# Refining a minibinder against a Bacillaceae glutaredoxin domain

The target, a glutaredoxin domain-containing protein from Bacillaceae: MEILLYTQPDCPPCLYIKNLLHHHKINYKEFNIQSDSRAKKELIEKYQSFSTPTVVIDGKVFIGQDIERIKEIIEDSMK

The starting design, an 83-residue helical minibinder: SSFKEKLKKAFEESLEKQIEELSPELAEKLEKVYEENEDNFESEFDLAEDYAEDNGIDEDDEKLIRKAINQLIQYLKLALLFQ

Predicted starting complex, target first:
Amino acid sequence: MEILLYTQPDCPPCLYIKNLLHHHKINYKEFNIQSDSRAKKELIEKYQSFSTPTVVIDGKVFIGQDIERIKEIIEDSMK
Amino acid sequence: SSFKEKLKKAFEESLEKQIEELSPELAEKLEKVYEENEDNFESEFDLAEDYAEDNGIDEDDEKLIRKAINQLIQYLKLALLFQ
């Protein structure tokens, strides 16, 4: 399972998802879109997302309210 | 720029319309969440603007504006869940 996390500074929901992933000891690749212009371009061009956090799990994009469901997805995958 | 200004205006108009359909209590919560996360919304307006600039998209492109508004509404709903 591959998890990509797109974040930016001063983003409370970004902290929430990072703490969730850390608590479950889940490996992920974090991209700070403010300091990494290639990641910003990937977020807006490839995933057509203008929001952070954006989580990509095996190519499936999660934004907004879908972020709450990531906990269930992670727990199910750990079985 | 004019794309960001148009997007922000369109988003605020969409938000007002949605607030009119809600109970006064939920409408007040939504307004507070928008105000408390103003910097985050400005950053997301910037992301959509960067996409438009990178792709030479017209400031009046209604398809991109609607897509960005839908994502901004989803962010707002996420922030509301943590109230």
């Amino acid at each position: 399972m591959e998890i990509l996390l797109y974040t930016q500074p001063d983003c409370p929901p970004c902290l929430y998802i990072k703490n969730l992933l850390h608590h479950h000891k889940i490996n992920y690749k974090e991209f700070n879109i403010q300091s990494d212009s290639r990641a910003k371009k990937e977020l807006i061009e490839k995933y057509q997302s203008f929001s952070t956090p954006t989580v990509v799990i095996d190519g499936k994009v999660f934004i907004g309210q879908d972020i709450e469901r990531i906990k269930e997805i992670i727990e199910d995958s750990m079985k | 720029s004019s794309f960001k200004e148009k997007l922000k205006k369109a988003f605020e108009e969409s938000l007002e319309k949605q607030i009119e359909e809600l109970s006064p209590e939920l409408a007040e919560k939504l307004e507070k969440v928008y105000e408390e996360n103003e910097d985050n919304f400005e950053s997301e307006f910037d992301l959509a603007e960067d996409y438009a600039e990178d792709n030479g998209i017209d400031e009046d492109d209604e398809k991109l504006i609607r897509k960005a508004i839908n994502q901004l509404i989803q962010y707002l709903k996420l922030a509301l869940l943590f109230q």

The site centers on the target's Phe50, in a loop running from Gln48 to Thr52. The binder's second helix meets this loop and the target's Lys40, Ile44 and Glu45. Its third helix crosses the same loop and continues over the target's Ile63 to Ile67, Pro13 and Tyr16.

Every structure and every effect on binding described here is predicted by computation, not measured. Each candidate carries one or more replacements in the binder and is compared with the baseline, the best design so far.

## 1. Position 82

Changing phenylalanine 82 to tryptophan leaves the ranking about the same. At the end of the third helix, Phe82 rests against the target's Tyr16. The larger ring also reaches the target's Pro12 and Leu15, but the wider coverage brings no predicted benefit, and phenylalanine stays.

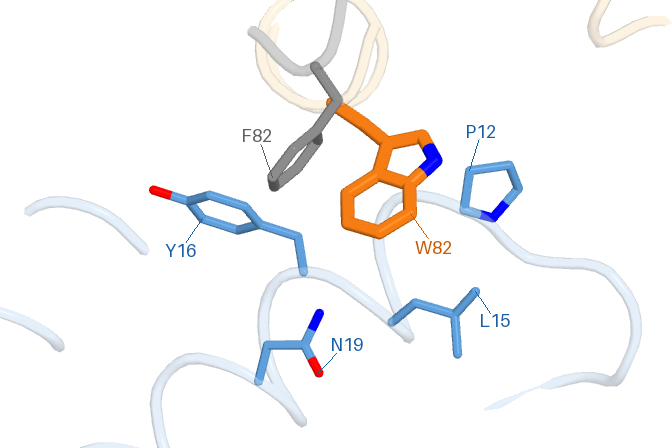
Phenylalanine 82 to tryptophan near the target's Pro12, Leu15 and Tyr16, with the old side chain gray (old binder overlaid on the new pose), the new one orange and target residues blue. Here and below, any dashes link polar atoms that lie close in one sampled model; the discussion ignores those that don't recur across predictions.

## 2. Position 51

With tyrosine 51 changed to phenylalanine, the candidate ranks worse and is set aside. Tyr51, in the second helix, lies against the target's Ile44, Glu45 and Phe50. The new complex cannot be placed reliably, so there are no contacts to compare. Only a hydroxyl is removed, which suggests that a polar tip suits this partly charged surface.

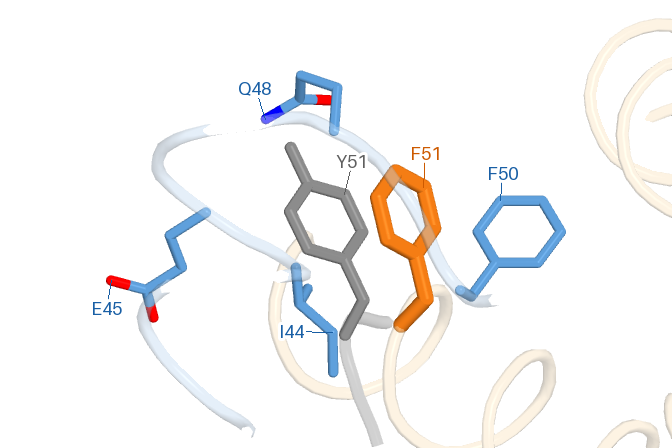
Tyrosine 51 to phenylalanine, with the target's Ile44, Glu45, Gln48 and Phe50.

## 3. Position 81

Replacing leucine 81 with methionine has a positive predicted effect. Leu81, late in the third helix, only grazes the target's Glu68, whereas methionine settles against it. A longer, unbranched side chain probably reaches the glutamate's carbon stem more easily. Met81 enters the baseline.

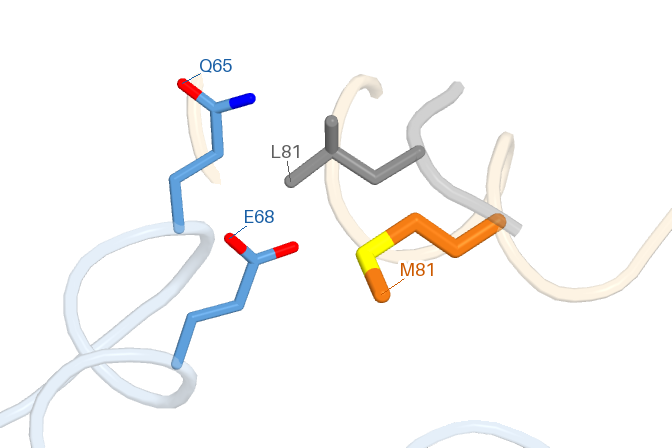
Leucine 81 to methionine, with the target's Gln65 and Glu68.

## 4. Position 44

The candidate changing glutamate 44 to histidine ranks better and becomes the baseline. In the second helix, Glu44 touches the target's Phe50 and Ser51 and hydrogen-bonds to the serine. Histidine touches both but bonds to the backbone of the target's Thr52, as glutamate also did in the starting model.

Elsewhere, the binder's Leu78 regains the target's Ile67, while its Tyr75 leaves the target's Pro13. The advantage may come from holding a largely neutral polar ring against this loop, since enclosing a charge costs favorable interactions with water.

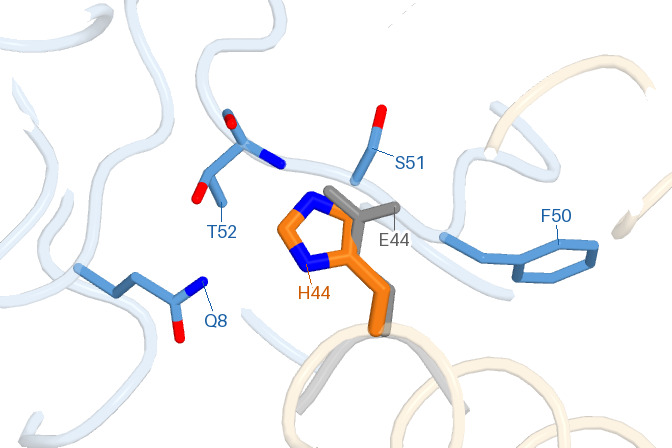
Glutamate 44 to histidine, with the target's Gln8, Phe50, Ser51 and Thr52.

## 5. Position 79

Changing alanine 79 to valine gives what is expected to be a stronger binder. Ala79, in the third helix, has no lasting contact with the target, and valine just brushes the target's Pro13. Extra nonpolar bulk plausibly suits a proline ring, though so light a touch explains little. Val79 is carried forward.

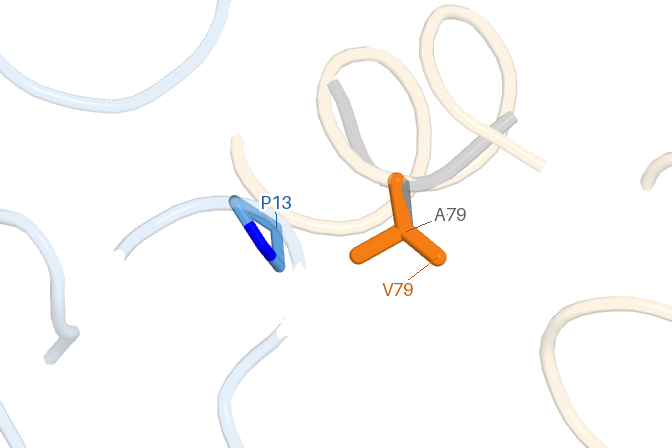
Alanine 79 to valine, with the target's Pro13.

## 6. Positions 14, 26 and 71

This candidate combines serine 14 to alanine, leucine 26 to glutamate and glutamine 71 to glutamate, and it ranks far worse. Positions 14 and 26, in the first and second helices, make no steady target contact before or after. Gln71, in the third, hydrogen-bonds to the backbone of the target's Gln48 and Phe50, and glutamate keeps only the Phe50 bond.

The binder's Asn55 and Lys67 also lose hydrogen bonds to the target's Glu45 and Gln48, respectively. This result alone cannot apportion the blame, and none of the replacements is kept.

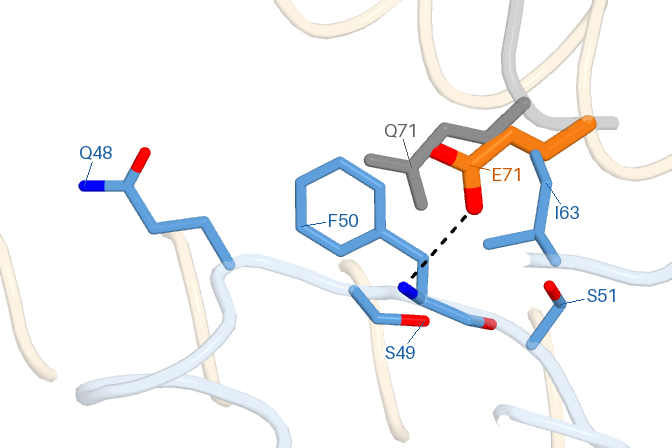
Glutamine 71 to glutamate, with the target's Gln48 to Ser51 and Ile63.

## 7. Position 74

For glutamine 74 to valine, the predicted effect is strongly negative. Gln74, in the third helix, hydrogen-bonds to the backbone of the target's Gln65. Valine cannot do so and sits against the target's Gly64 instead. The binder's Gln71 also loses the target's Gln48 and Ile63, so the cost may involve how this whole stretch of helix is seated. The baseline stands.

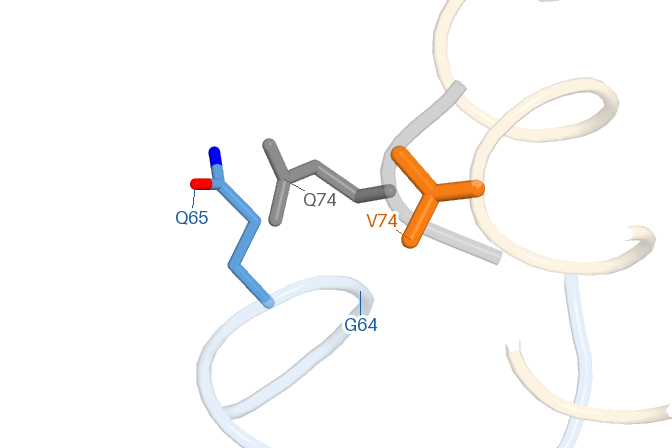
Glutamine 74 to valine, with the target's Gly64 and Gln65.

## 8. Position 71

On its own, glutamine 71 to glutamate ranks worse and is not adopted. The residue stays against the target's Phe50 and Ile63 but again loses its bond to the Gln48 backbone. Glutamine can donate a hydrogen bond and charged glutamate cannot, which may matter in this setting. The binder's His44 and Ala68 also slip off the target's Phe50. The drop is smaller than in candidate 6, suggesting that the replacements at 14 and 26 added to that loss.

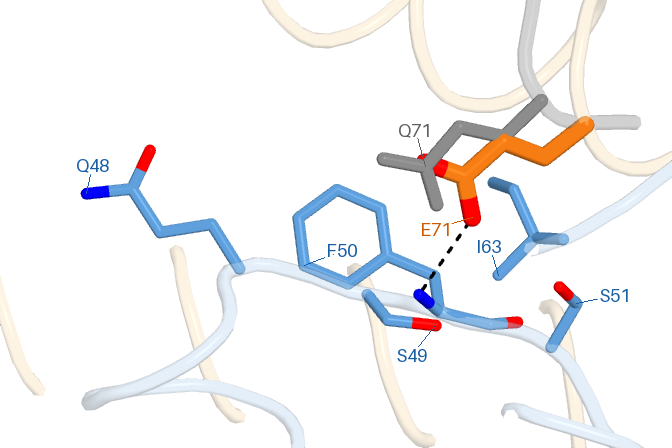
Glutamine 71 to glutamate, with the target's Gln48 to Ser51 and Ile63.

## 9. Position 47

Shortening leucine 47 to valine is expected to make a much weaker binder. From the second helix, Leu47 nestles among the target's Ile33, Lys40, Ile44 and Phe50. No dependable arrangement of the complex emerges with valine. It is probably too short to fill this hydrophobic hollow, and it is also less suited to a helix. Leucine remains.

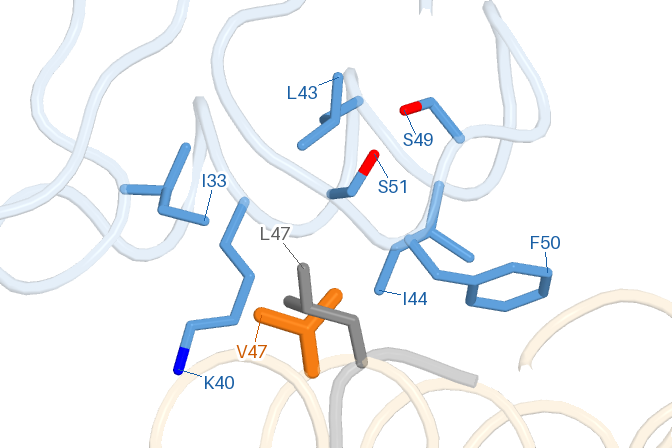
Leucine 47 to valine, with the target's Ile33, Lys40, Ile44 and Phe50.

## 10. Position 43

The predicted effect of serine 43 to threonine is neutral. Ser43, in the second helix, hydrogen-bonds to the target's Gln8. Threonine keeps that bond, packs closer and adds a bond to the target's Gln34. Meanwhile the binder's Leu47 loses the target's Ile33, perhaps offsetting the gain. The baseline is unchanged.

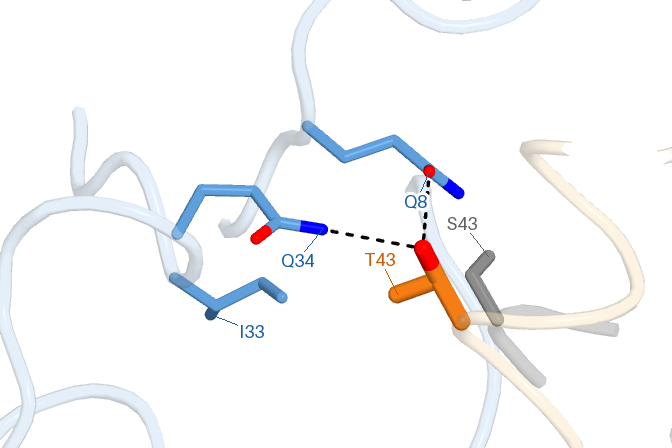
Serine 43 to threonine, with the target's Gln8, Ile33 and Gln34.

## 11. Position 48

Enlarging alanine 48 to leucine makes the candidate rank far worse. Ala48, in the second helix, lies directly against the target's Phe50. With leucine the binding geometry becomes uncertain. The likely reason is crowding: there may be room for little more than a methyl group beside the ring. Alanine is retained.

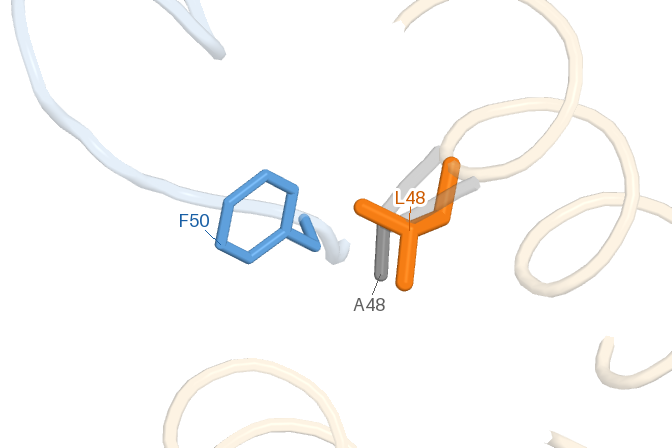
Alanine 48 to leucine, with the target's Phe50.

## 12. Position 66

Exchanging arginine 66 for glutamine makes no real difference to the ranking. Neither side chain engages the target consistently from this third-helix position, so the positive charge appears dispensable. Arg66 stays in the baseline.

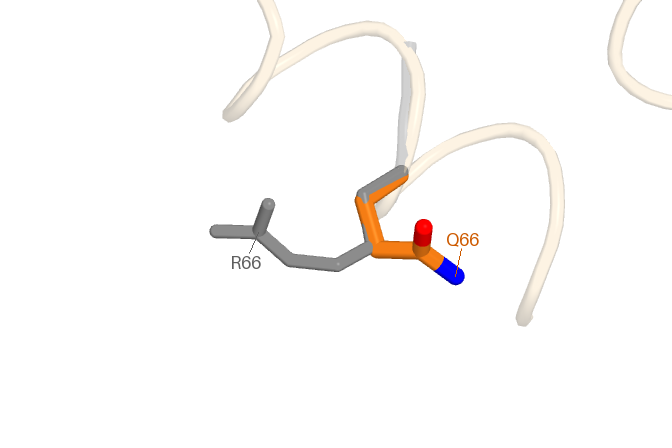
Arginine 66 to glutamine, with no target residue near enough to draw.

## 13. Position 55

Changing asparagine 55 to leucine has a large negative predicted effect. Asn55, in the second helix, hydrogen-bonds to the target's Glu45. Leucine is of similar size and still touches the glutamate, but offers its charged group no partner. That mismatch is the probable cost, and the replacement is discarded.

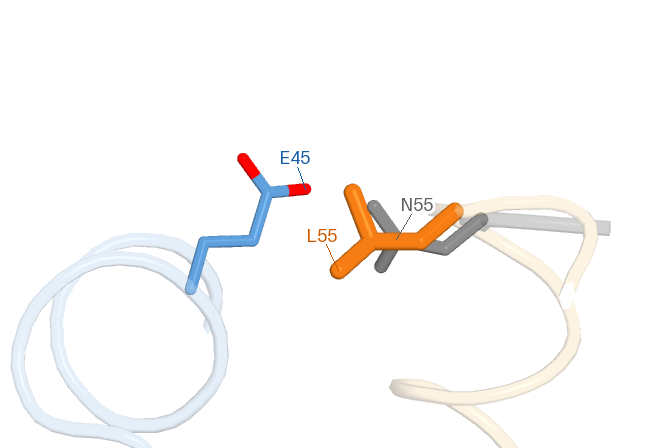
Asparagine 55 to leucine, with the target's Glu45.

## 14. Positions 71, 72 and 74

Together, glutamine 71 to glutamate, leucine 72 to isoleucine and glutamine 74 to valine rank worse. All lie in the third helix. Glu71 keeps its bond to the backbone of the target's Phe50 but loses Gln48 and Ile63. Val74 trades the bond to the target's Gln65 for contact with Gly64. Ile72 skims the target's Phe50, where leucine had no steady contact.

The combination is not kept, yet it falls less than Val74 alone, a sign that these effects do not simply add.

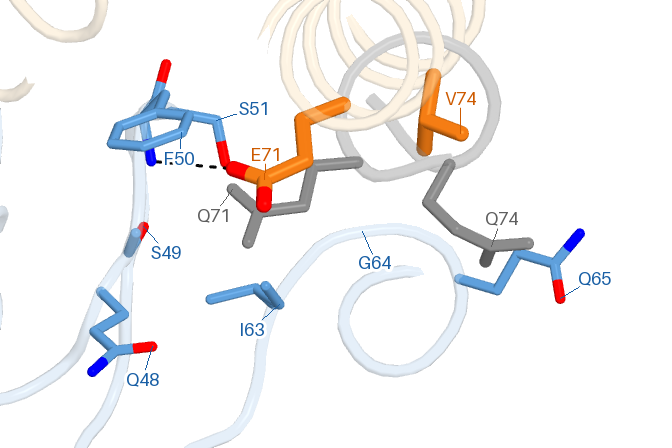
Glutamine 71 to glutamate and glutamine 74 to valine, with the target's Gln48 to Ser51 and Ile63 to Gln65.

## 15. Positions 43, 71 and 74

Combining serine 43 to threonine, glutamine 71 to glutamate and glutamine 74 to valine yields what is expected to be a stronger binder. All three enter the baseline, although singly none helped.

Glu71 gives up the target's Gln48 backbone but keeps Phe50 and Ile63, and now bonds to both the backbone and side chain of Ser51. Those donors suit a carboxylate. Val74 lies against the target's Gly64 and Gln65 in place of the old hydrogen bond. Thr43 rests on the target's Gln8 and shifts its bond to Gln34.

The binder's His44 now bonds to the target's Gln8, and its Lys67 switches to the Gln48 backbone. The improvement may reflect a jointly resettled interface, and no single replacement can be credited.

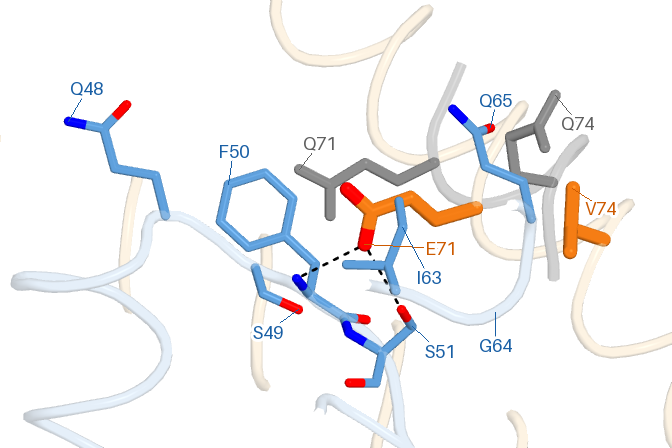
Glutamine 71 to glutamate and glutamine 74 to valine, with the target's Gln48 to Ser51 and Ile63 to Gln65.

## 16. Position 37

With asparagine 37 replaced by tyrosine, the candidate ranks better. Asn37, in the second helix, is only in faint contact with the target's Asp10. Tyrosine reaches the target's Pro12 and lies against it. Aromatic rings pair well with proline, which probably accounts for the gain. Tyr37 joins the baseline.

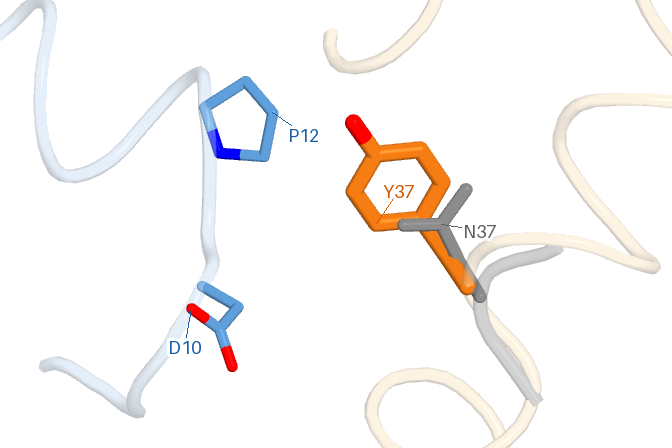
Asparagine 37 to tyrosine, with the target's Asp10 and Pro12.

## 17. Position 78

Trimming leucine 78 to alanine is expected to give a weaker binder. Leu78, in the third helix, spans the target's Pro13, Gly64 and Ile67, while alanine reaches only Pro13. The binder's Glu71 also packs less closely with the target's Ser51. Leaving this nonpolar patch partly uncovered is the likely cost, so leucine stays.

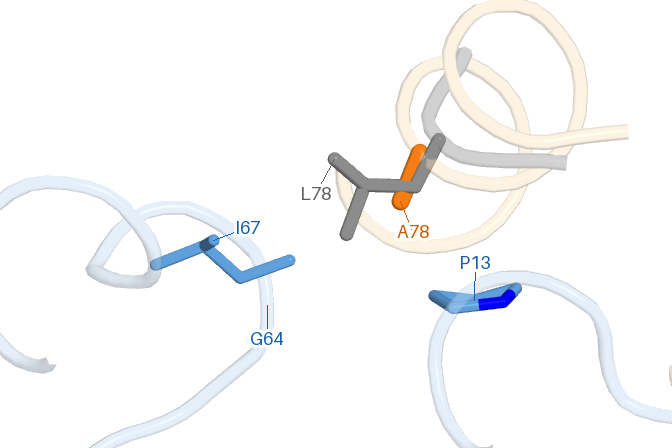
Leucine 78 to alanine, with the target's Pro13, Gly64 and Ile67.

## 18. Position 71

Changing glutamate 71 to asparagine leaves the ranking essentially level. The shorter residue touches only the target's Ser51, giving up glutamate's hydrogen bonds and its contacts with Phe50 and Ile63. Elsewhere, the binder's Asn40 gains a backbone hydrogen bond with the target's Gln8, while its Asp54 loses a salt bridge to the target's Lys41. The contacts do not readily explain the tie, but it suggests that Glu71's bonds are not essential. The baseline keeps glutamate.

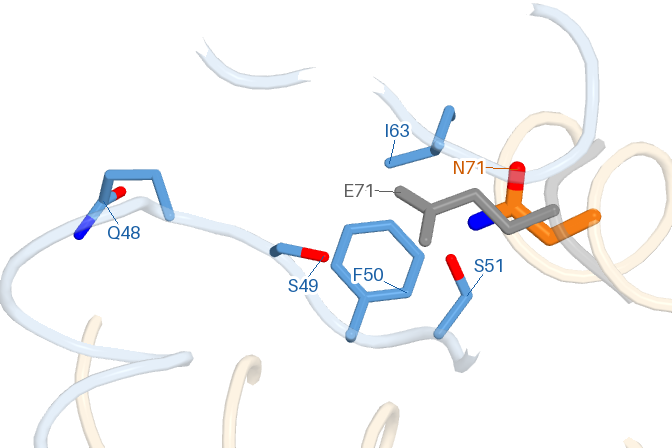
Glutamate 71 to asparagine, with the target's Gln48 to Ser51 and Ile63.

## The resulting design

The best design overall is candidate 16: SSFKEKLKKAFEESLEKQIEELSPELAEKLEKVYEEYEDNFETHFDLAEDYAEDNGIDEDDEKLIRKAINELIVYLKLVLMFQ

It carries Tyr37, Thr43, His44, Glu71, Val74, Val79 and Met81. It ranks far better than the starting design, and its interface is predicted with confidence.

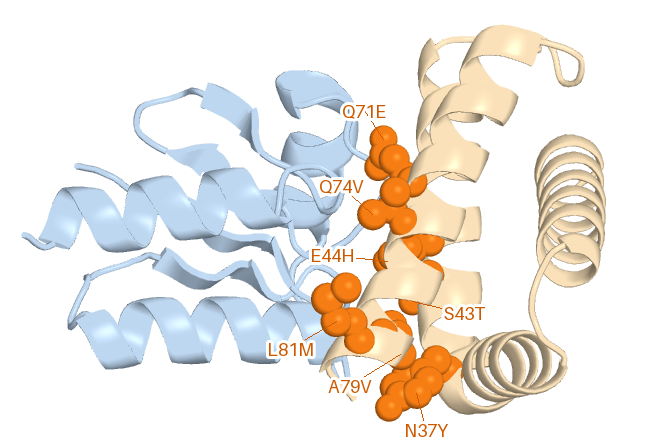
The final complex, with the target pale blue, the binder pale orange and side chains that differ from the start as orange spheres.

## What this target wants from a binder

The predictions favor a close fit around the target's Phe50 and Ile44: leucine at binder position 47, a small alanine at 48 and tyrosine at 51. Shortening the first, enlarging the second or removing the hydroxyl from the third all rank lower.

Along the polar border, they favor a hydrogen-bonding residue at binder position 55, facing the target's Glu45, over a hydrophobic one. At 44 they prefer histidine to glutamate. In the final model, the binder's Asp50 and Asp54 also form salt bridges with the target's Lys40 and Lys41, though neither is tested.

Around the target's Pro12, Pro13 and Ile67, the predictions favor nonpolar cover from the binder's Tyr37, Leu78 and Val79, and cutting 78 back to alanine is costly. Methionine is preferred to leucine at 81, while a larger ring at 82 adds nothing.

Binder positions 43, 71 and 74 are best judged together. Glu71 and Val74 are each disfavored alone but favored as a set with Thr43, and in that setting asparagine serves about as well at 71.